# Side-chain swaps in a minibinder against a DUF4440 domain-containing protein

The target was a DUF4440 domain-containing protein from Pseudomonadota.

Target sequence: MNAIIIPSLSLLLSLEEGVWRAFVAGDADADAALLDDDFVGVYASGFSNRDEHVAPLRAGPAAVRYQLDQARLVWAAPGAGLLSYRAQWLRPNAEQEETMYISSLWLRRDGRWRNLFSQDTPVP

Starting binder: RSFSSSGGSMTAEELRAFLRWLAERLDPESAEELAEQAQDPEYQRELRRPFRFLIRAFREARRREAEQ

In silico complex, binder last:
């Protein structure tokens, strides 16, 4: 029997930071473990599914460094939560950091939290 | 003479379909609670704004996968 858990802001943010740590490490398996099978990403480059999110990490890190702030719990329900936050980060081989606002939907199933949806809103 | 866009309104049917899809991916106890909350029309109306863009992106992504 699974406990009903309404996620806190700190829980969702720690899960999100797990994805960013995977980006910095180039850790494809860690990234995959945090994504739902039905994951949808909406990025400047287009839509992404779970495999497409993970595959680039097999070639190396996706981020040199990152800083997350302005985190907000937009919606919370039993076993689900919608997080929004700002990220400032640097891509490999880039000279300037990027700023984005990100929304991420997390679900809990079988004792594990999985990212089901992520959307980036780039700051021009 | 202004042309205001009312695009982005989400129907109750679209929200219900998304919540049902979401419930299928939750543990049973959580799905039951969400389904109970989703029966409240006021709760549904409050959810339409924060989920409007997410649901549209979700539907578009699934449509594109079905075309492959």
């Amino acid at each position: 029997m699974n406990a009903i858990i309404i996620p806190s802001l700190s829980l969702l943010l720690s899960l999100e930071e797990g994805v960013w740590r995977a980006f910095v490490a180039g850790d494809a398996d860690a990234d995959a473990a945090l994504l739902d099978d039905d994951f949808v990403g909406v990025y400047a480059s287009g839509f992404s599914n779970r495999d497409e999110h993970v595959a680039p990490l097999r070639a190396g890190p996706a981020a040199v460094r990152y800083q997350l702030d302005q985190a907000r719990l937009v919606w919370a329900a039993p076993g689900a939560g919608l997080l929004s936050y700002r990220a400032q980060w640097l891509r490999p081989n880039a000279e300037q950091e990027e700023t984005m606002y990100i929304s991420s939907l997390w679900l809990r199933r079988d004792g594990r939290w999985r990212n089901l949806f992520s959307q980036d809103t780039p700051v021009p | 003479r202004s042309f205001s866009s009312s695009g982005g309104s989400m129907t109750a049917e679209e929200l219900r379909a998304f919540l049902r899809w979401l419930a299928e991916r939750l543990d049973p106890e959580s799905a039951e609670e969400l389904a109970e909350q989703a029966q409240d029309p006021e709760y549904q109306r409050e959810l339409r704004r924060p989920f409007r863009f997410l649901i549209r992106a979700f539907r578009e992504a699934r449509r594109r996968e079905a075309e492959q």

Every structure and binding effect described here was predicted by computation, not measured.

## L22N

The predicted verdict on L22N was a severely impaired binder. L22, in the binder's second helix, had rested against target W75 and L107, and the mutant could not be placed reliably on the target. A polar amide was probably a poor substitute for leucine on this hydrophobic surface.

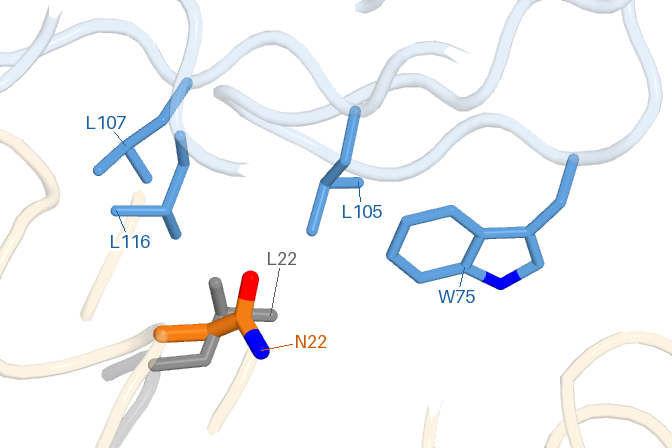
L22N near target W75, L105, L107 and L116, with the old side chain gray, the new one orange and target residues blue. The close-ups each come from a single predicted structure, whose polar contacts are dashed; the discussion ignores those that don't recur across predictions.

## F51M

The outcome of F51M was a predicted gain in binding. In the fourth helix, F51 had touched target W75 and L82, whereas methionine touched only W75. The contacts alone did not explain the gain, although a flexible chain may have fitted beside the tryptophan more easily than a rigid ring. This mutant became the current lead.

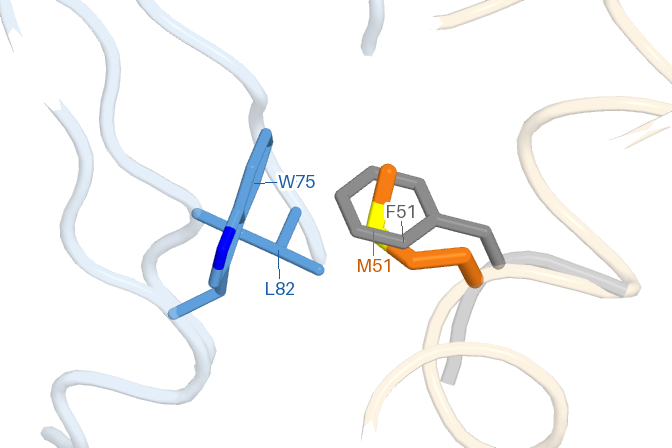
F51M beside target W75 and L82.

## D27R + E29R

Introduced into the current lead, D27R + E29R sharply compromised predicted affinity. Binder loop residue D27 had formed a salt bridge with target R108, touched R109 and hydrogen-bonded to the backbone of D110. Binder E29, in the third helix, had lain against target N2 and I4. No dependable complex emerged. Placing positive charge near the target's arginines was a likely cause, but the swaps were not tested separately.

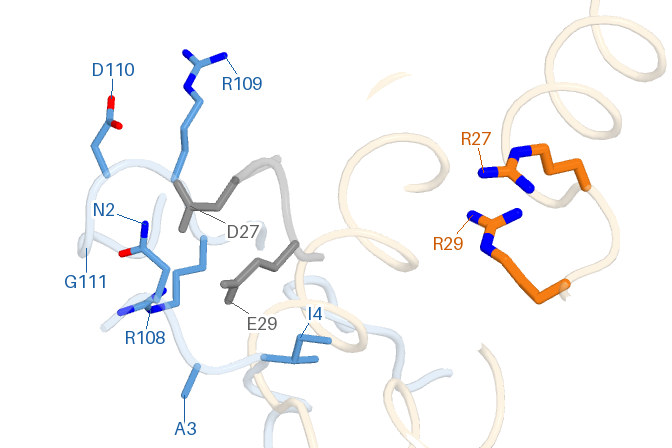
D27R + E29R, overlaid on the earlier pose, with target N2, I4, R108, R109 and D110.

## L47K

With L47K in place, the binder plausibly bound worse, according to the prediction. Lysine still reached target W75 from the fourth helix, as leucine had, but binder W21 lost contact with target D38, and binder F58 with target V40. A slender, charged chain probably covered the indole ring less well than branched leucine.

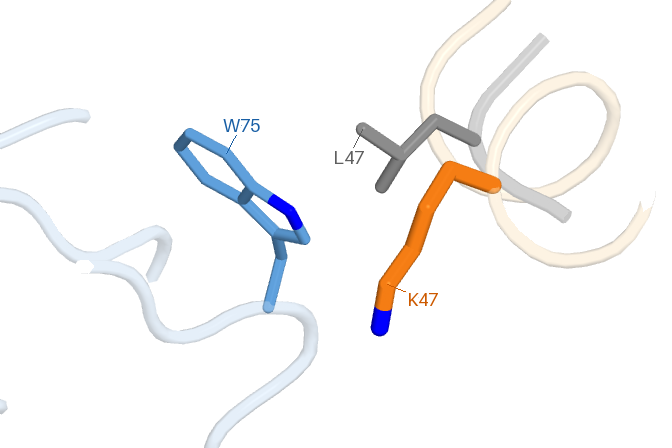
L47K beside target W75.

## L22Y + L54M

For L22Y + L54M, the interface was predicted to bind far more weakly. In the current lead, L22 touched target W75, while L54 in the fourth helix sat against target L82, L105 and F117. The mutant's binding mode was unresolved. A bulky phenol at 22, a differently shaped chain at 54, or both could have disturbed this hydrophobic core.

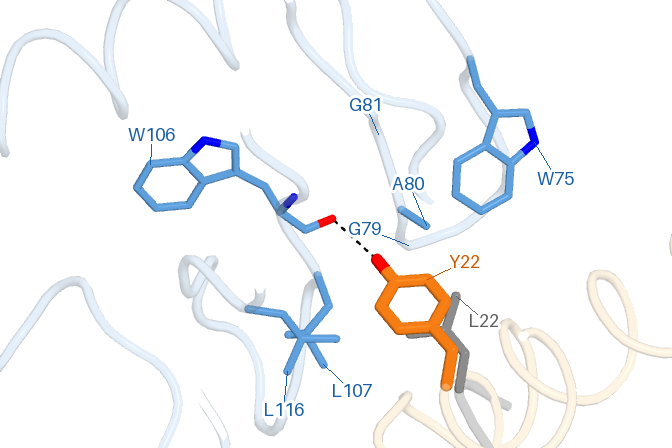
L22Y among target W75, G79, A80, L107 and L116.

## A57I + R64K

The computed verdict on A57I + R64K was an impaired binder. Both fourth-helix positions kept their target partners, F117 for residue 57 and F47 for residue 64, while binder W21 lost target D38. Isoleucine's bulk or the loss of arginine's flat guanidinium group may have altered the fit, but neither could be singled out.

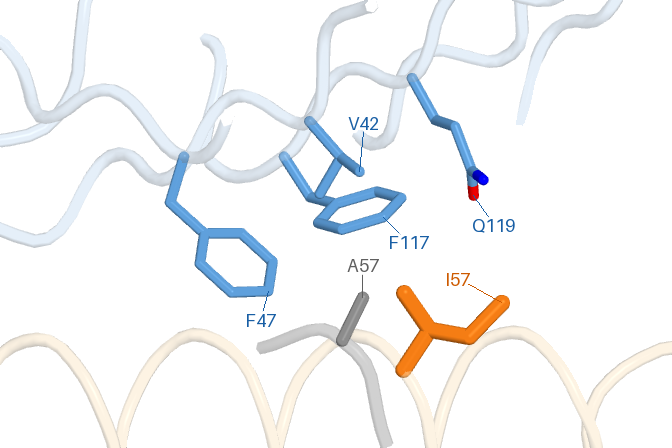
A57I near target V42, F47, F117 and Q119.

## A61Q

A61Q resulted in a predicted loss of binding. The small alanine in the fourth helix had contacted target V40 and F47, and glutamine retained only V40. A longer, polar side chain apparently suited this close nonpolar approach less well.

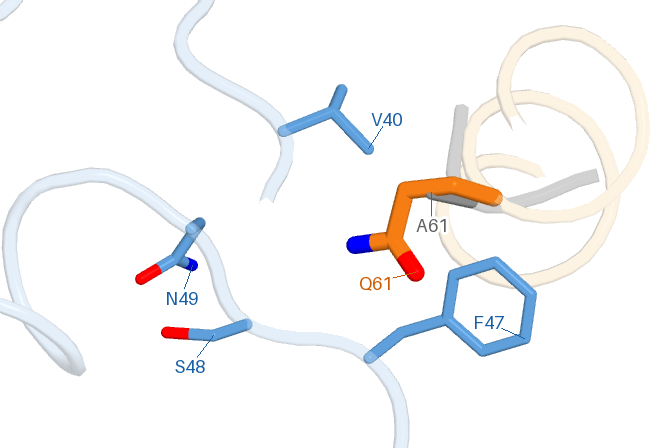
A61Q near target V40, F47, S48 and N49.

## S30T + E65D

Introducing S30T + E65D lowered the expected affinity. In the third helix, threonine touched target P78 just as serine had. In the fourth, E65 had been near the like charge of target E52, whereas the shorter aspartate only grazed target N49. Easing that repulsion might have been expected to help, so the contacts left the loss unexplained.

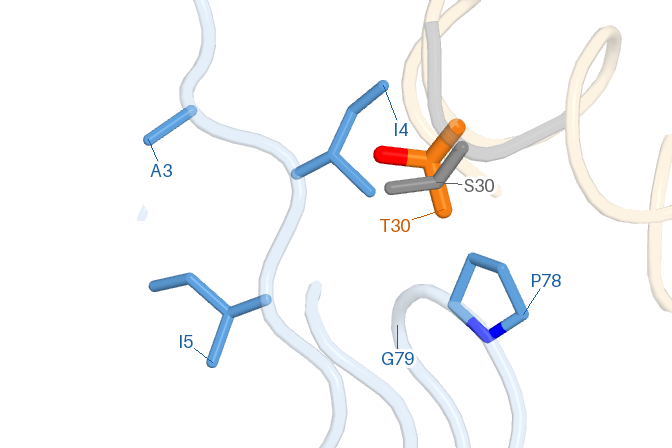
S30T near target I4, P78 and G79.

## L47A

With L47A in place, the modelled binder plausibly held the target less tightly. Leucine had packed against target W75, which alanine scarcely reached. Together with the lysine mutant, this suggested that position 47 needed both reach and hydrophobic bulk.

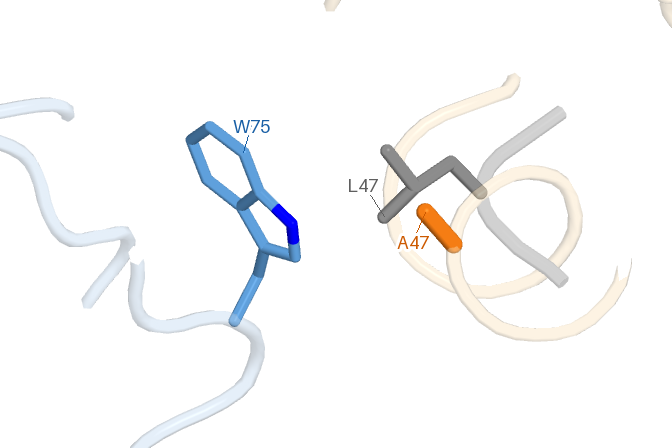
L47A beside target W75.

## A57P

For A57P, the interface was predicted to bind far better. Alanine had touched only target F117, while proline also met V40 and V42. Binder F18 gained target W75 and L105, and binder W21 exchanged target D38 for F117, although binder F58 and A61 lost target V40.

Proline usually disrupts a helix because it lacks a backbone NH. Here its compact ring may have filled a shallow hydrophobic site while adjusting the fourth helix enough to reseat the binder. The mutant, which also carried F51M, became the current lead.

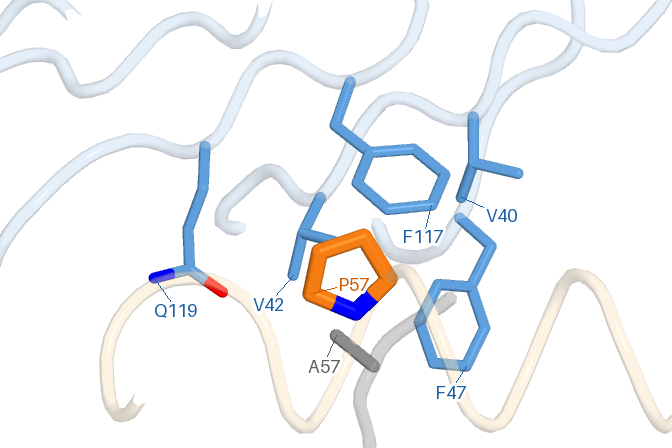
A57P among target V40, V42, F47, F117 and Q119.

## R25N + E33D

R25N + E33D was judged, by prediction, a greatly impaired binder. R25 in the second helix had made a salt bridge with target D38 and a backbone hydrogen bond to target R109. E33 in the third helix had rested on target P78. The mutant adopted no trustworthy pose. Both swaps shortened a side chain and one removed a charge, so lost reach or lost ion pairing could have contributed.

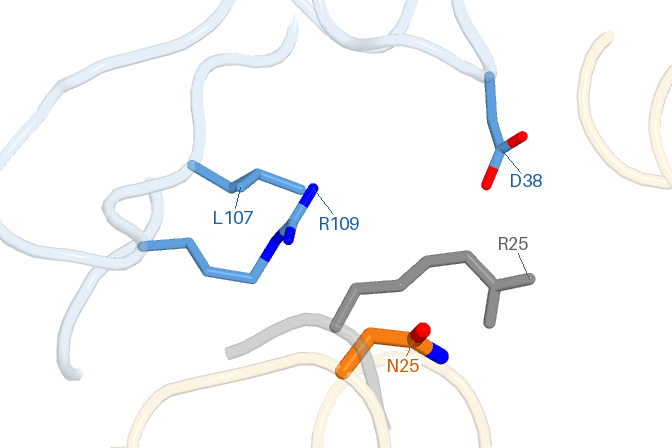
R25N, overlaid on the earlier pose, with target D38, L107 and R109.

## A61H

The outcome of A61H was a computed drop in binding. Histidine kept the contact that alanine now made with target F117, but the interface shifted elsewhere. Binder L22 and R25 gained target L107, and binder E24 gained a backbone hydrogen bond to target R109. Meanwhile, binder F18 and L19 left target W75, and binder E29 left target N2. As with glutamine, a larger polar residue seemed a poor fit at 61.

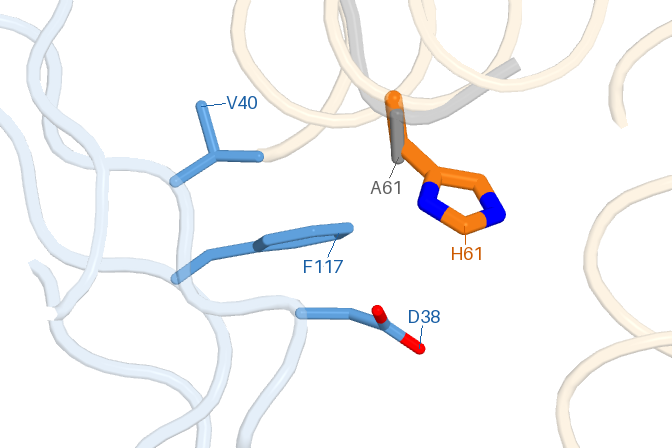
A61H near target D38, V40 and F117.

## L54R

Introduced into the current lead, L54R severely reduced predicted affinity. Leucine had nestled against target L82 and L105, and with arginine no credible arrangement was found. Burying a long, charged side chain among these leucines was probably too costly.

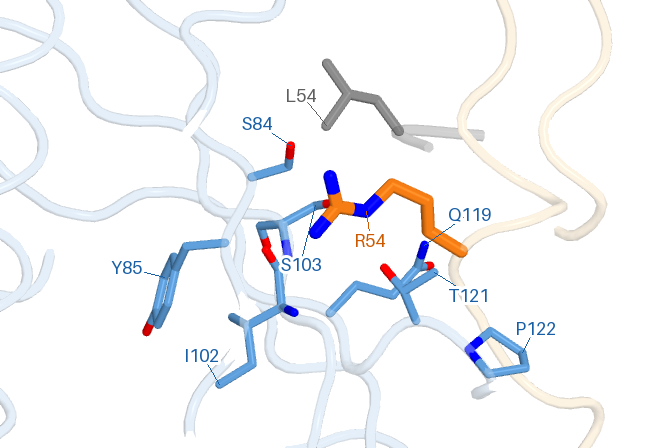
L54R, overlaid on the earlier pose, with target S84, S103, Q119 and T121.

## D27L + R64Q

With D27L + R64Q in place, the prediction pointed to much weaker binding. Binder D27 had paired with target R108, touched N2 and R109, and hydrogen-bonded to the D110 backbone. Binder R64 now hydrogen-bonded to the backbones of target F39 and S48 and lay against N49. The mutant's placement was uncertain. Leucine could not supply the carboxylate's bonds, and glutamine lacked arginine's reach, so either swap might have removed a polar anchor.

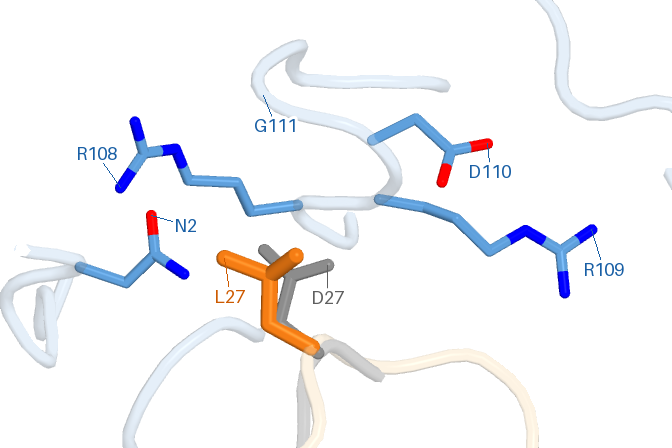
D27L near target N2, R108, R109, D110 and G111.

## S30D + R56L

For S30D + R56L, the modelled interface bound better. Aspartate kept serine's contact with target P78, added G79 and formed a salt bridge with R108. In the fourth helix, R56 had only brushed target V42, F47 and Q119, whereas leucine settled against V42. Binder E29 lost target I4. Both the new ion pair and the nonpolar contact were reasonable sources of the gain, and the two swaps were carried together into the current lead.

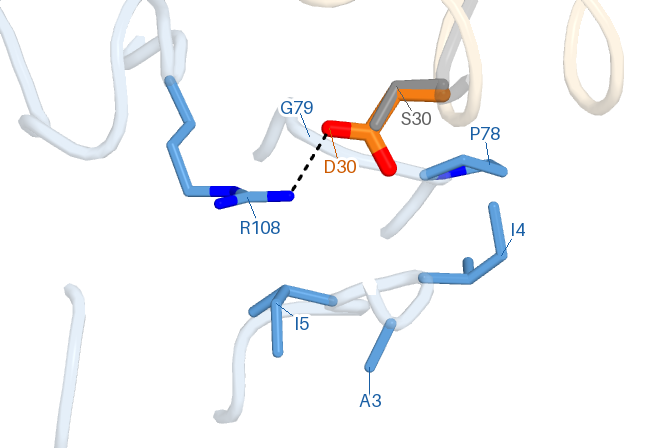
S30D near target I4, P78, G79 and R108.

## D30G

The predicted verdict on D30G was an impaired binder. Glycine gave up target R108 and G79 and barely reached P78. Binder L26, D27 and L34 made new contacts with target L107, the R108 backbone and W75, respectively. However, binder F18, Q37 and F53 lost target W75, P78 and S103. The result supported a role for the aspartate, although glycine may also have loosened the third helix.

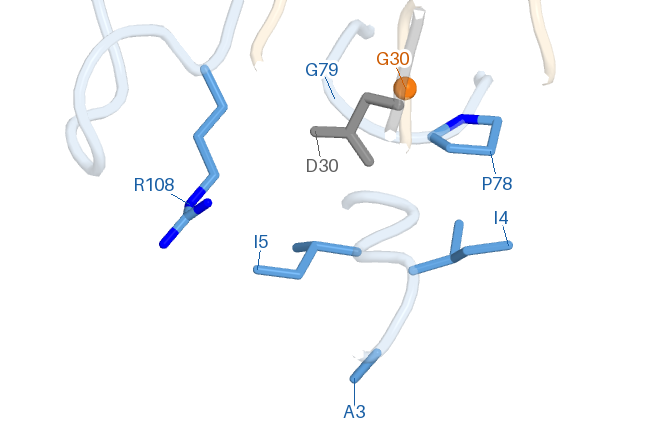
D30G near target I4, P78, G79 and R108.

## L26I + P57L

L26I + P57L led to a large predicted loss of binding. Binder loop residue 26 moved from target G79 to L107. Leucine at 57 kept target V40 and F117 but traded V42 for L116. Binder F18 lost target W75 and L105, and binder L19 lost W75. New links from binder L22, E24 and R25 to target L107, R109 and D38 did not compensate. Removing proline may have undone the seating it had introduced, although L26I could have shared the blame.

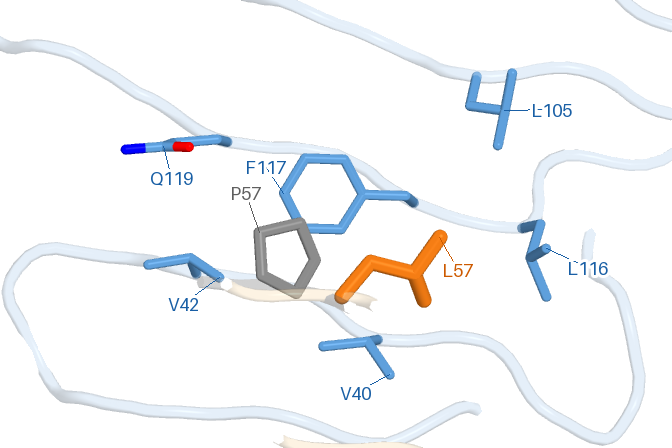
P57L among target V40, V42, L105, L116 and F117.

## The resulting design

The best design carried S30D + F51M + R56L + A57P. It had a confidently modelled interface and was predicted to bind far better than the starting binder.

Final binder: RSFSSSGGSMTAEELRAFLRWLAERLDPEDAEELAEQAQDPEYQRELRRPMRFLILPFREARRREAEQ

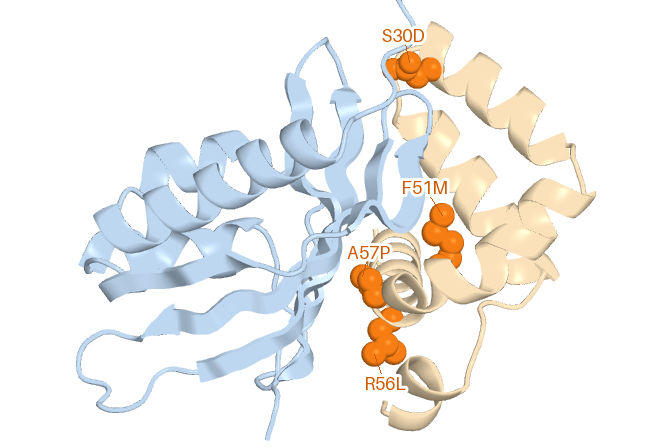
The whole final complex, with the target pale blue, the binder pale orange and side chains that differ from the start as orange spheres.

## What the target wanted from a binder

The predictions favored hydrophobic coverage of the target's strands. Binder F18, L19, L22, L47 and M51 surrounded target W75, with Y43 adding a hydrogen bond, while binder L54 covered target L82, L105 and F117. Leucine served best among the residues tried at 22, 47 and 54, and methionine outperformed phenylalanine at 51. Near target V40, V42 and F117, the preference was for compact proline at 57 and small alanine at 61, with leucine at 56 a plausible addition.

At the edges, the models favored aspartates at binder positions 27 and 30 facing target R108, and retained binder R64 against the backbones of target F39 and S48. The evidence for D27 and R64 came only from paired swaps.

The changes to avoid, on these predictions, were polar or charged residues at binder positions 22, 47 and 54, truncation at 30 or 47, and larger polar residues at 61. Bulkier aliphatic chains at 57 and loss of the acid at 27 also appeared only in mutants predicted to bind worse, though always alongside another swap.